Residue replacements in a minibinder against a Zhouia lipocalin-like domain-containing protein

Target sequence: MRSFLYLIAFIFLFTNCTTPVKEQINSLNGYWEIHKVEFPSGETKTYDINKFVDFIELKTDTSGIRKKLAPKIDGSFSSNNDHEDFRVSIQNKHLYLIYSTPFAEWKEEVLKVNKDQLIVINKEKLKYFYKRYKKLTLN

Starting binder sequence: QPPPLSDFSPFERRLADILREIRRELGKDWDPKTAHRELRKALRERADKDPEWALLLRPGYFSADLFERMFRFVEAE

This is the structural model for those sequences.
Amino acid sequence: MRSFLYLIAFIFLFTNCTTPVKEQINSLNGYWEIHKVEFPSGETKTYDINKFVDFIELKTDTSGIRKKLAPKIDGSFSSNNDHEDFRVSIQNKHLYLIYSTPFAEWKEEVLKVNKDQLIVINKEKLKYFYKRYKKLTLN
Amino acid sequence: QPPPLSDFSPFERRLADILREIRRELGKDWDPKTAHRELRKALRERADKDPEWALLLRPGYFSADLFERMFRFVEAE
């Protein structure tokens, strides 16, 4: 009787420890609209209307692409086919996107990602604040 | 053959100007990886003074494909 209760508690602890990271990584997927940049000085610039959205698509559990898309009035997107390949890395409980091109490799740290927000900081200490892109619907 | 400058956006024309300066400074050291590194450094320095440059440092905005097109354009001049 008591050994069964300890087993249940043990299983419960393990499932709670692993779920948030996988959900964070999966939350990277989708369309992101920049709304704020914070500079190393602490100064900020806000953006209300954007010509482009950032699109992130995971190709595996730990790799994906990122590119800009231009929303069109009909709800589709146009693209110039430019993109950046990335891999996902966790180092000392910090989540990183590591971009690699023929010319360079660099990373940004994911400070927050969920269904609503993406916040990243690069090595230059520029902090980018995104919200989920939502199409305007006519009701 | 590279496209004429008139086909480039105002942003791409400003990149070409920066790359021309880098080509002049590098001389014999002009190569894609070195030019890319110097250009990224120059863009970061501009982002400190002009917030619109900070948006261009986002992944997919100064892509490898954009850089290669601009590098070949400047090289062919």
């Amino acid at each position: 009787m008591r050994s069964f209760l300890y087993l249940i508690a043990f299983i419960f602890l393990f499932t709670n420890c692993t779920t948030p990271v996988k959900e964070q990584i999966n939350s990277l997927n989708g369309y992101w609209e920049i709304h704020k940049v914070e500079f190393p000085s602490g100064e900020t610039k806000t953006y209300d209307i954007n010509k482009f959205v950032d699109f992130i698509e995971l190709k595996t559990d730990t790799s994906g692409i990122r590119k800009k898309l231009a929303p069109k009035i009909d709800g589709s997107f146009s693209s110039n086919n430019d993109h950046e390949d990335f891999r996902v890395s966790i180092q000392n409980k910090h989540l990183y996107l590591i971009y690699s091109t023929p010319f360079a490799e660099w990373k940004e740290e994911v400070l927050k990602v969920n269904k609503d927000q993406l916040i990243v900081i690069n090595k230059e200490k520029l902090k980018y604040f995104y919200k989920r892109y939502k199409k305007l619907t006519l009701n | 053959q590279p496209p004429p400058l008139s086909d480039f956006s105002p942003f791409e024309r400003r990149l070409a100007d920066i790359l021309r300066e880098i080509r002049r400074e590098l001389g014999k050291d002009w190569d894609p990886k070195t030019a890319h590194r110097e250009l990224r450094k120059a863009l970061r320095e501009r982002a400190d003074k002009d917030p619109e440059w900070a948006l261009l440092l986002r992944p997919g905005y100064f892509s490898a494909d954009l850089f290669e097109r601009m590098f070949r354009f400047v090289e062919a001049e």

All structures and binding outcomes described here were computed rather than measured.

Trial 1. The H36Y change was predicted to be neutral for binding. In the binder's second helix, H36 rested against target loop residue F103. Tyrosine kept that contact and reached target A104, while binder A64 lost its backbone hydrogen bond to target E84. Either ring appeared adequate beside the phenylalanine, and the starting design remained the current lead.

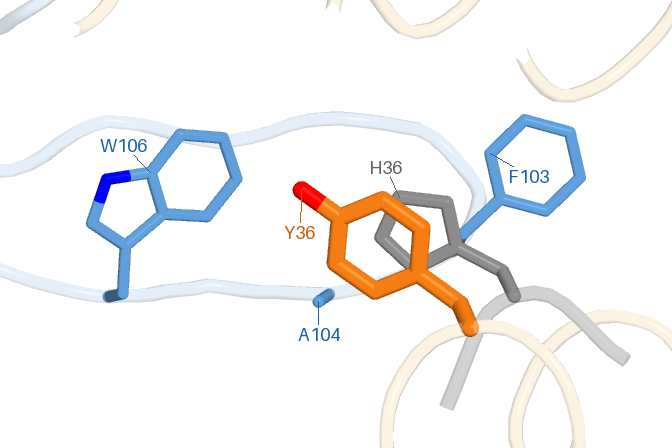
H36Y near target F103, A104 and W106, with the old side chain gray, the new one orange and target residues blue. In every panel, a dashed line is a polar contact in that particular model; some don't hold up in repeat predictions, and the text doesn't count them.

Trial 2. In the presence of E52H/L55V/F62D, predicted binding was greatly diminished, and the binder could not be placed reliably. In its third helix, L55 had packed against target I34 and Y47, while E52 made no lasting contact; loop residue F62 had only grazed target E84. Shortening the leucine or placing an acid near E84 could each have been costly, but the effects were not separated. The variant was discarded.

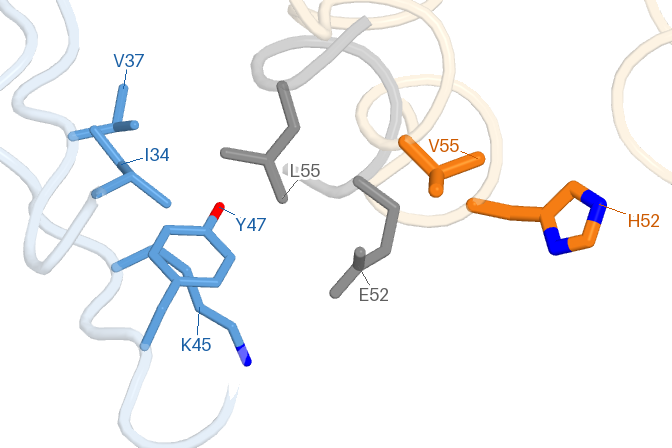
L55V and E52H, laid onto the earlier design's pose, near target I34, V37, K45 and Y47.

Trial 3. L55G/R58F/F67Y was modeled next and appeared to impair binding severely, leaving no dependable pose. Glycine removed the side chain that had met target I34 and Y47. Binder loop residue R58 had lain against target I34, Y128 and Y130 and formed a salt bridge with target D54, which phenylalanine cannot do. F67, in the fourth helix, had contacted target F103. No single replacement could be blamed, and none was kept.

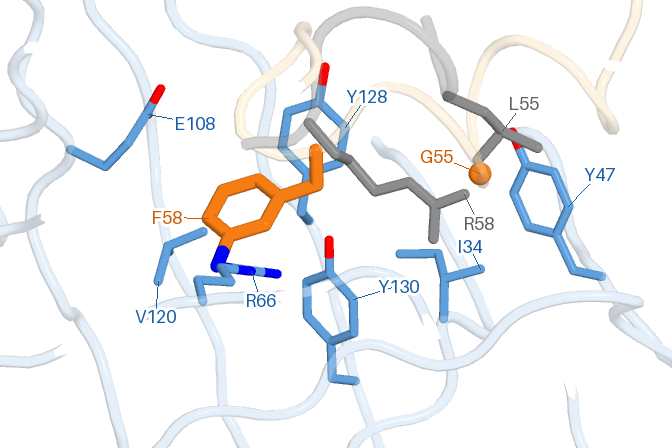
R58F and L55G near target I34, Y47, Y128 and Y130.

Trial 4. With A64L, binding was expected to fall far below that of the current lead. A64, in the binder's fourth helix, had nestled against target T101 and F103, its backbone hydrogen-bonded to target E84. The leucine variant had no reliable placement and was dropped, suggesting that this site lacked room for a larger side chain.

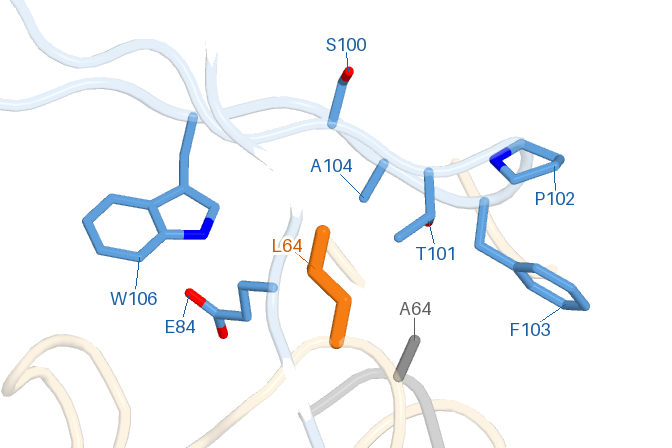
A64L near target E84, T101, F103 and W106.

Trial 5. A54M made the binder much less sticky toward the target in the predictions. A54, in the third helix, had formed a backbone hydrogen bond to target Y128. Methionine instead packed against target V37, F39, L126 and Y128. Binder D48 gained contact with target F39, but binder Y61 stopped packing on target D54. The added bulk may have displaced the binder from a closer fit, and alanine was retained.

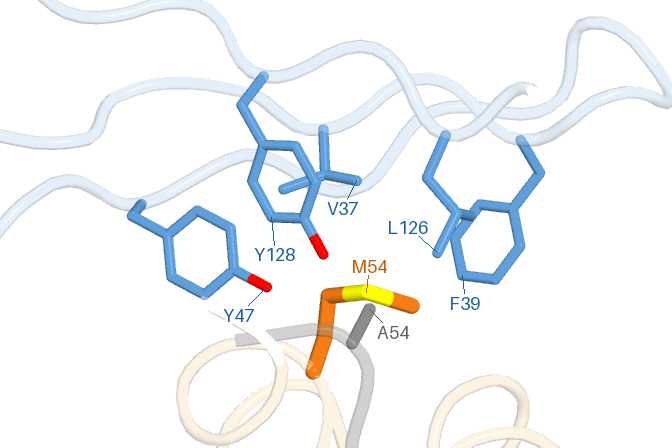
A54M near target V37, F39, L126 and Y128.

Trial 6. Introduced into the current lead, A54I/R58P/L66Q produced a large predicted loss in binding. I54 kept the backbone bond to target Y128 and touched L126, while Q66, in the fourth helix, turned a marginal contact with target D82 into packing. P58 retained only Y128 among the arginine's partners. Binder P59 reached target W106, but binder Y61 lost both its hydrogen bond and its packing with target D54. Bulk at position 54 or a proline-constrained loop may have disturbed the fit. The set was rejected.

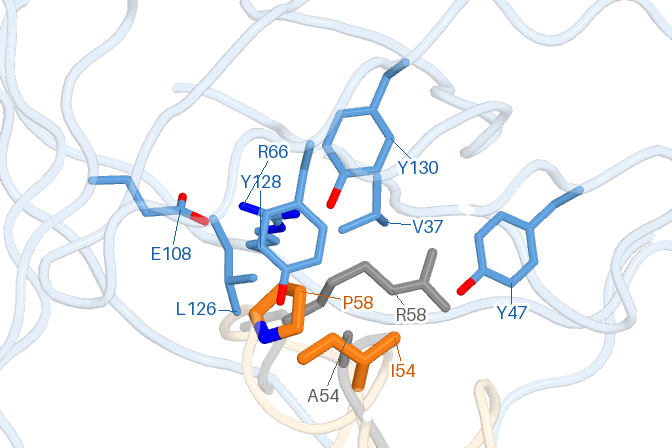
R58P and A54I near target V37, L126, Y128 and Y130.

Trial 7. The R58V change made little difference to predicted binding. Valine still packed against target Y128 but gave up I34, Y130 and the salt bridge to target D54. Those arginine contacts therefore seemed dispensable, at least with a compact hydrophobic substitute. The current lead kept R58.

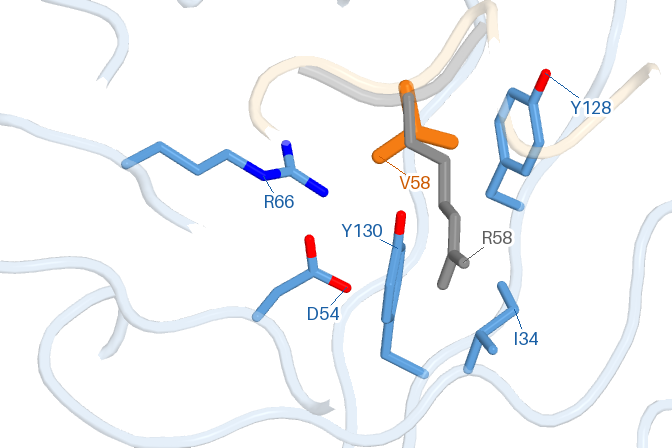
R58V near target I34, D54, Y128 and Y130.

Trial 8. With R58W present, modeled binding appeared sharply reduced, and no trustworthy pose emerged. Since valine had been tolerated, loss of the salt bridge to target D54 was an unlikely explanation. More plausibly, the broad, rigid indole did not fit beside target Y128 and Y130, where a flexible arginine could. The replacement was not adopted.

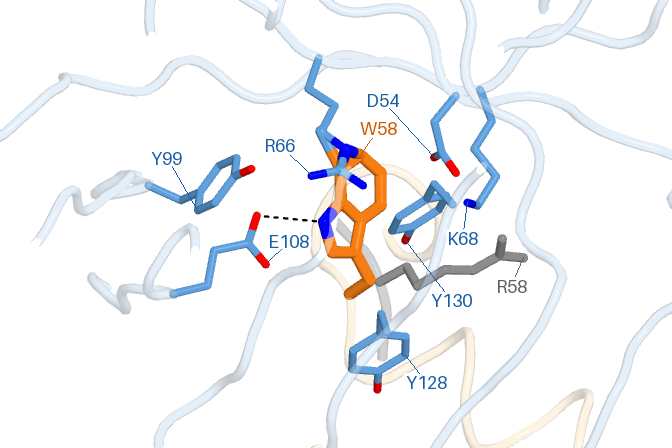
R58W near target D54, R66, Y128 and Y130.

Trial 9. Modeling of K33V/A54V/S63R indicated heavily impaired binding, with the binder's position left uncertain. K33, in the second helix, had contacted target F103, and loop residue S63 had hydrogen-bonded to target D82. Valine again enlarged position 54 beside target Y128, while arginine, although opposite in charge to D82, may have been too long for the serine's place. The causes could not be separated, and the variant was set aside.

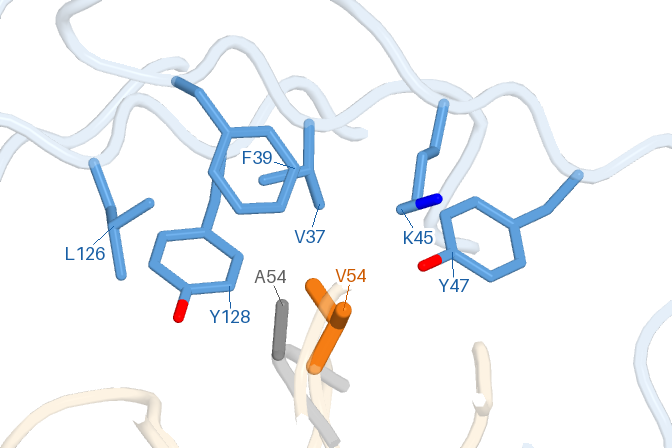
A54V near target V37, F39, L126 and Y128.

Trial 10. For the S63T variant, binding was expected to increase relative to the current lead. Threonine preserved the serine's hydrogen bond and packing with target D82, while binder A64 lost its backbone bond to target E84. These contacts did not explain the gain, although a branched side chain may have steadied the binder's loop while still supplying a hydroxyl. This variant became the current lead.

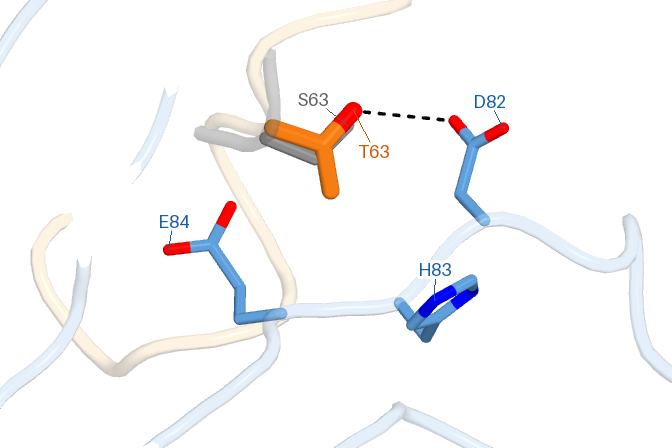
S63T near target D82, H83 and E84.

Trial 11. R40D rendered the binder stickier toward the target, according to the prediction. R40, in the second helix, had only brushed target W106, and aspartate made no persistent contact. The interface thus offered no direct explanation; a shift in overall charge or removal of a long peripheral side chain were possibilities. R40D was carried forward with S63T.

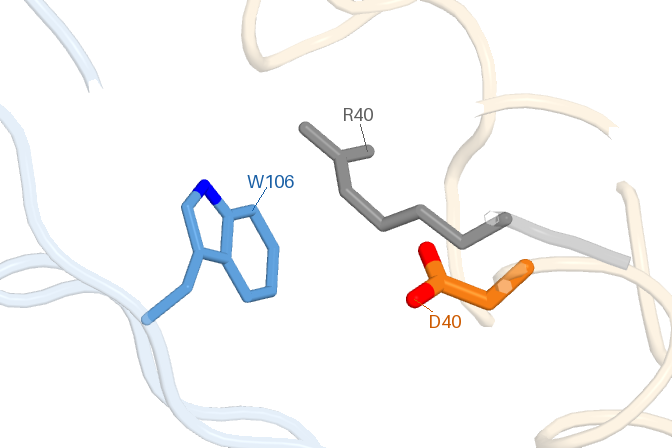
R40D near target W106.

Trial 12. Added to the current lead, F11D/P32L/D48L produced a computed gain in binding. Position 11, in the first helix, had no steady contact before or after. In the second helix, L32 packed against target F103, which proline had only grazed in the current lead. L48 packed against target P40, E124 and L126, replacing an aspartate that had lightly touched F39, P40 and E124. Better nonpolar coverage and removal of an acid near E124 were both plausible contributors. All three replacements were carried forward.

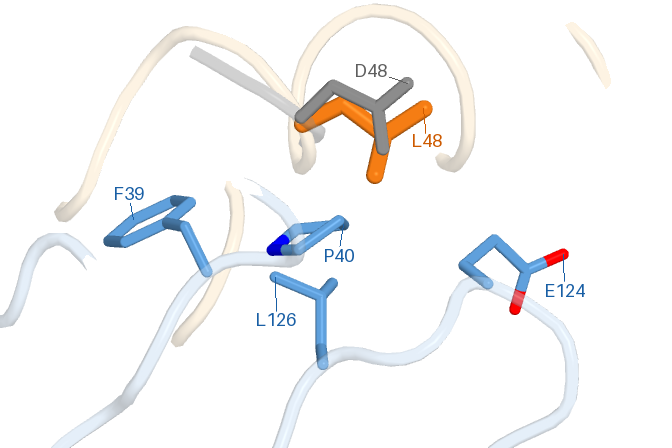
D48L near target F39, P40, E124 and L126.

Trial 13. The R58K/P59F/E68D change was predicted to hurt binding badly. Lysine kept target I34 and Y128 but lost Y130, exchanged target D54 for E108 as its salt-bridge partner, and approached the like-charged target R66. Binder P59 had sat against target R66, E84, Y99 and E108; phenylalanine met target F52 and K68 instead. Both had been partners of binder Y61, which lost target K68 and D54, suggesting a rearranged loop. In the fourth helix, the shorter D68 no longer reached target F103. The current lead was unchanged.

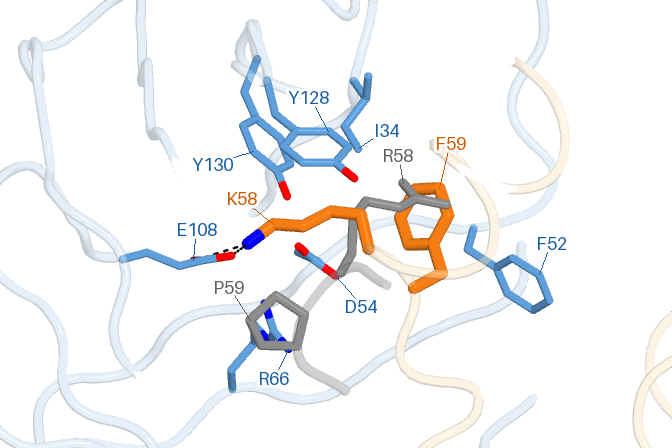
R58K and P59F near target F52, D54, R66, E108 and Y128.

Trial 14. In the presence of L48S, predicted binding appeared essentially unaffected. Serine only skimmed target F39, P40, E124 and L126, the last three of which leucine had packed against. That packing was therefore unlikely to explain the gain in trial 12, which may have come from removing the aspartate or from the other two replacements. L48 was retained.

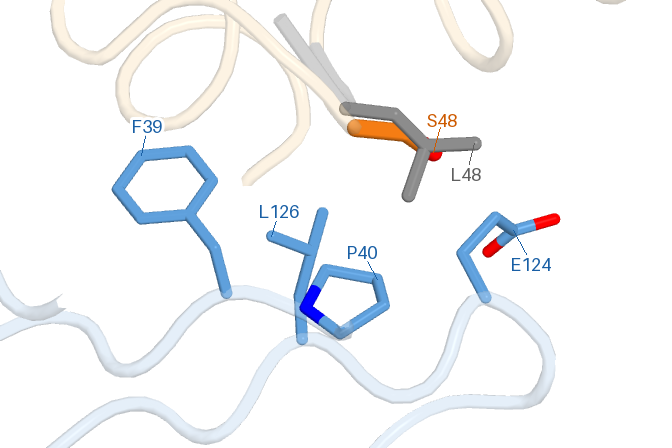
L48S near target F39, P40, E124 and L126.

Trial 15. When H36R/R44A/A47L was modeled in the second helix, it appeared to impair binding. R36 contacted target F103 and A104, as tyrosine had. A44 lost the arginine's salt bridge and most of its contact with target E124, along with an unfavorable approach to target K123. L47 packed against target L126, which alanine had scarcely reached, and binder L48 lost that contact. Binder T63 gained target H83, but binder P51 lost a backbone hydrogen bond to target Y47. Crowding near L126 was one possible cause, and the set was not kept.

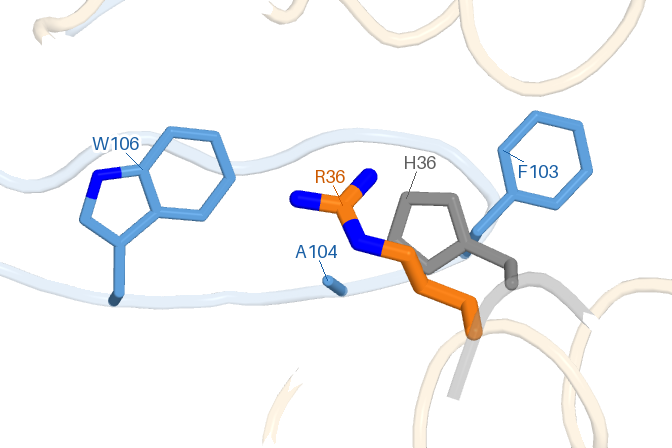
H36R near target F103, A104 and W106.

Trial 16. With R44I, binding was expected to stay about level with the current lead. Isoleucine still packed against target E124, shedding both the salt bridge and the like-charge approach to target K123, changes that may have offset each other. Binder A64 regained its backbone bond to target E84, while binder E68 lost contact with target F103. The salt bridge's absence alone thus seemed insufficient to explain trial 15. R44 was retained.

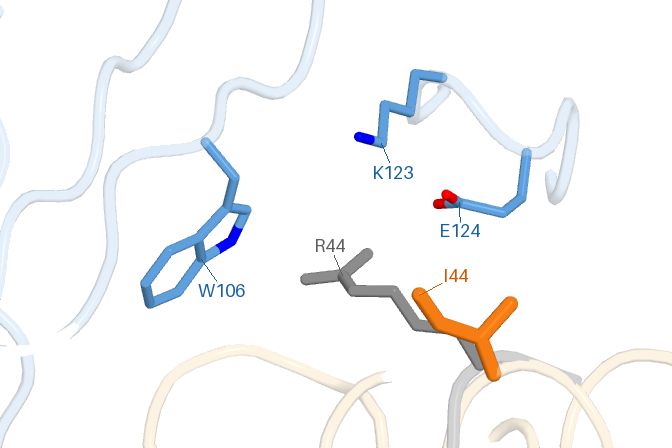
R44I near target W106, K123 and E124.

The best design, from trial 12, carried F11D/P32L/R40D/D48L/S63T. It was predicted to bind far better than the starting design, with a confidently modeled interface.

Final binder sequence: QPPPLSDFSPDERRLADILREIRRELGKDWDLKTAHRELDKALRERALKDPEWALLLRPGYFTADLFERMFRFVEAE

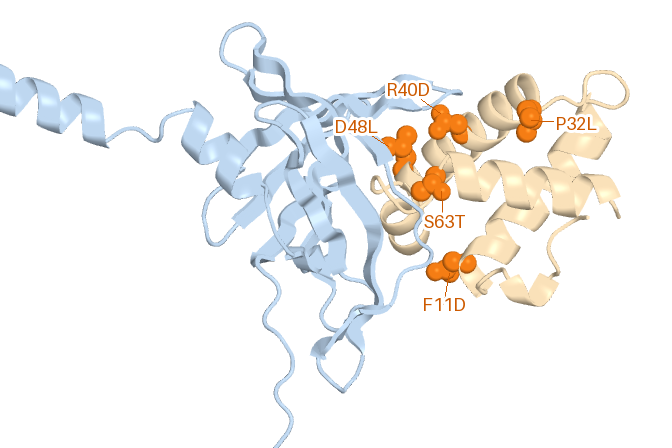
The final complex, with the target pale blue, the binder pale orange and side chains differing from the start as orange spheres.

Overall, the predictions favored a binder that surrounded target F103 with L32, H36, A64, F67 and E68 and held its third helix and following loop against the target's strands. There, binder L55 covered target I34 and Y47, P59 lay against R66 and Y99, and Y61 hydrogen-bonded to target D54. L55 and P59 were changed only in combinations and Y61 never, so their individual needs remained uncertain.

The clearest preferences were for alanine at binder positions 54 and 64 and for threonine over serine at 63, facing target D82. Position 58 accepted arginine or valine, 36 histidine or tyrosine, 44 arginine or isoleucine, and 48 leucine or serine. Aspartate was favored over arginine at 40, for unclear reasons. The predictions argued against tryptophan at 58, larger side chains at 54 and 64, and changes that drew Y61 away from target D54.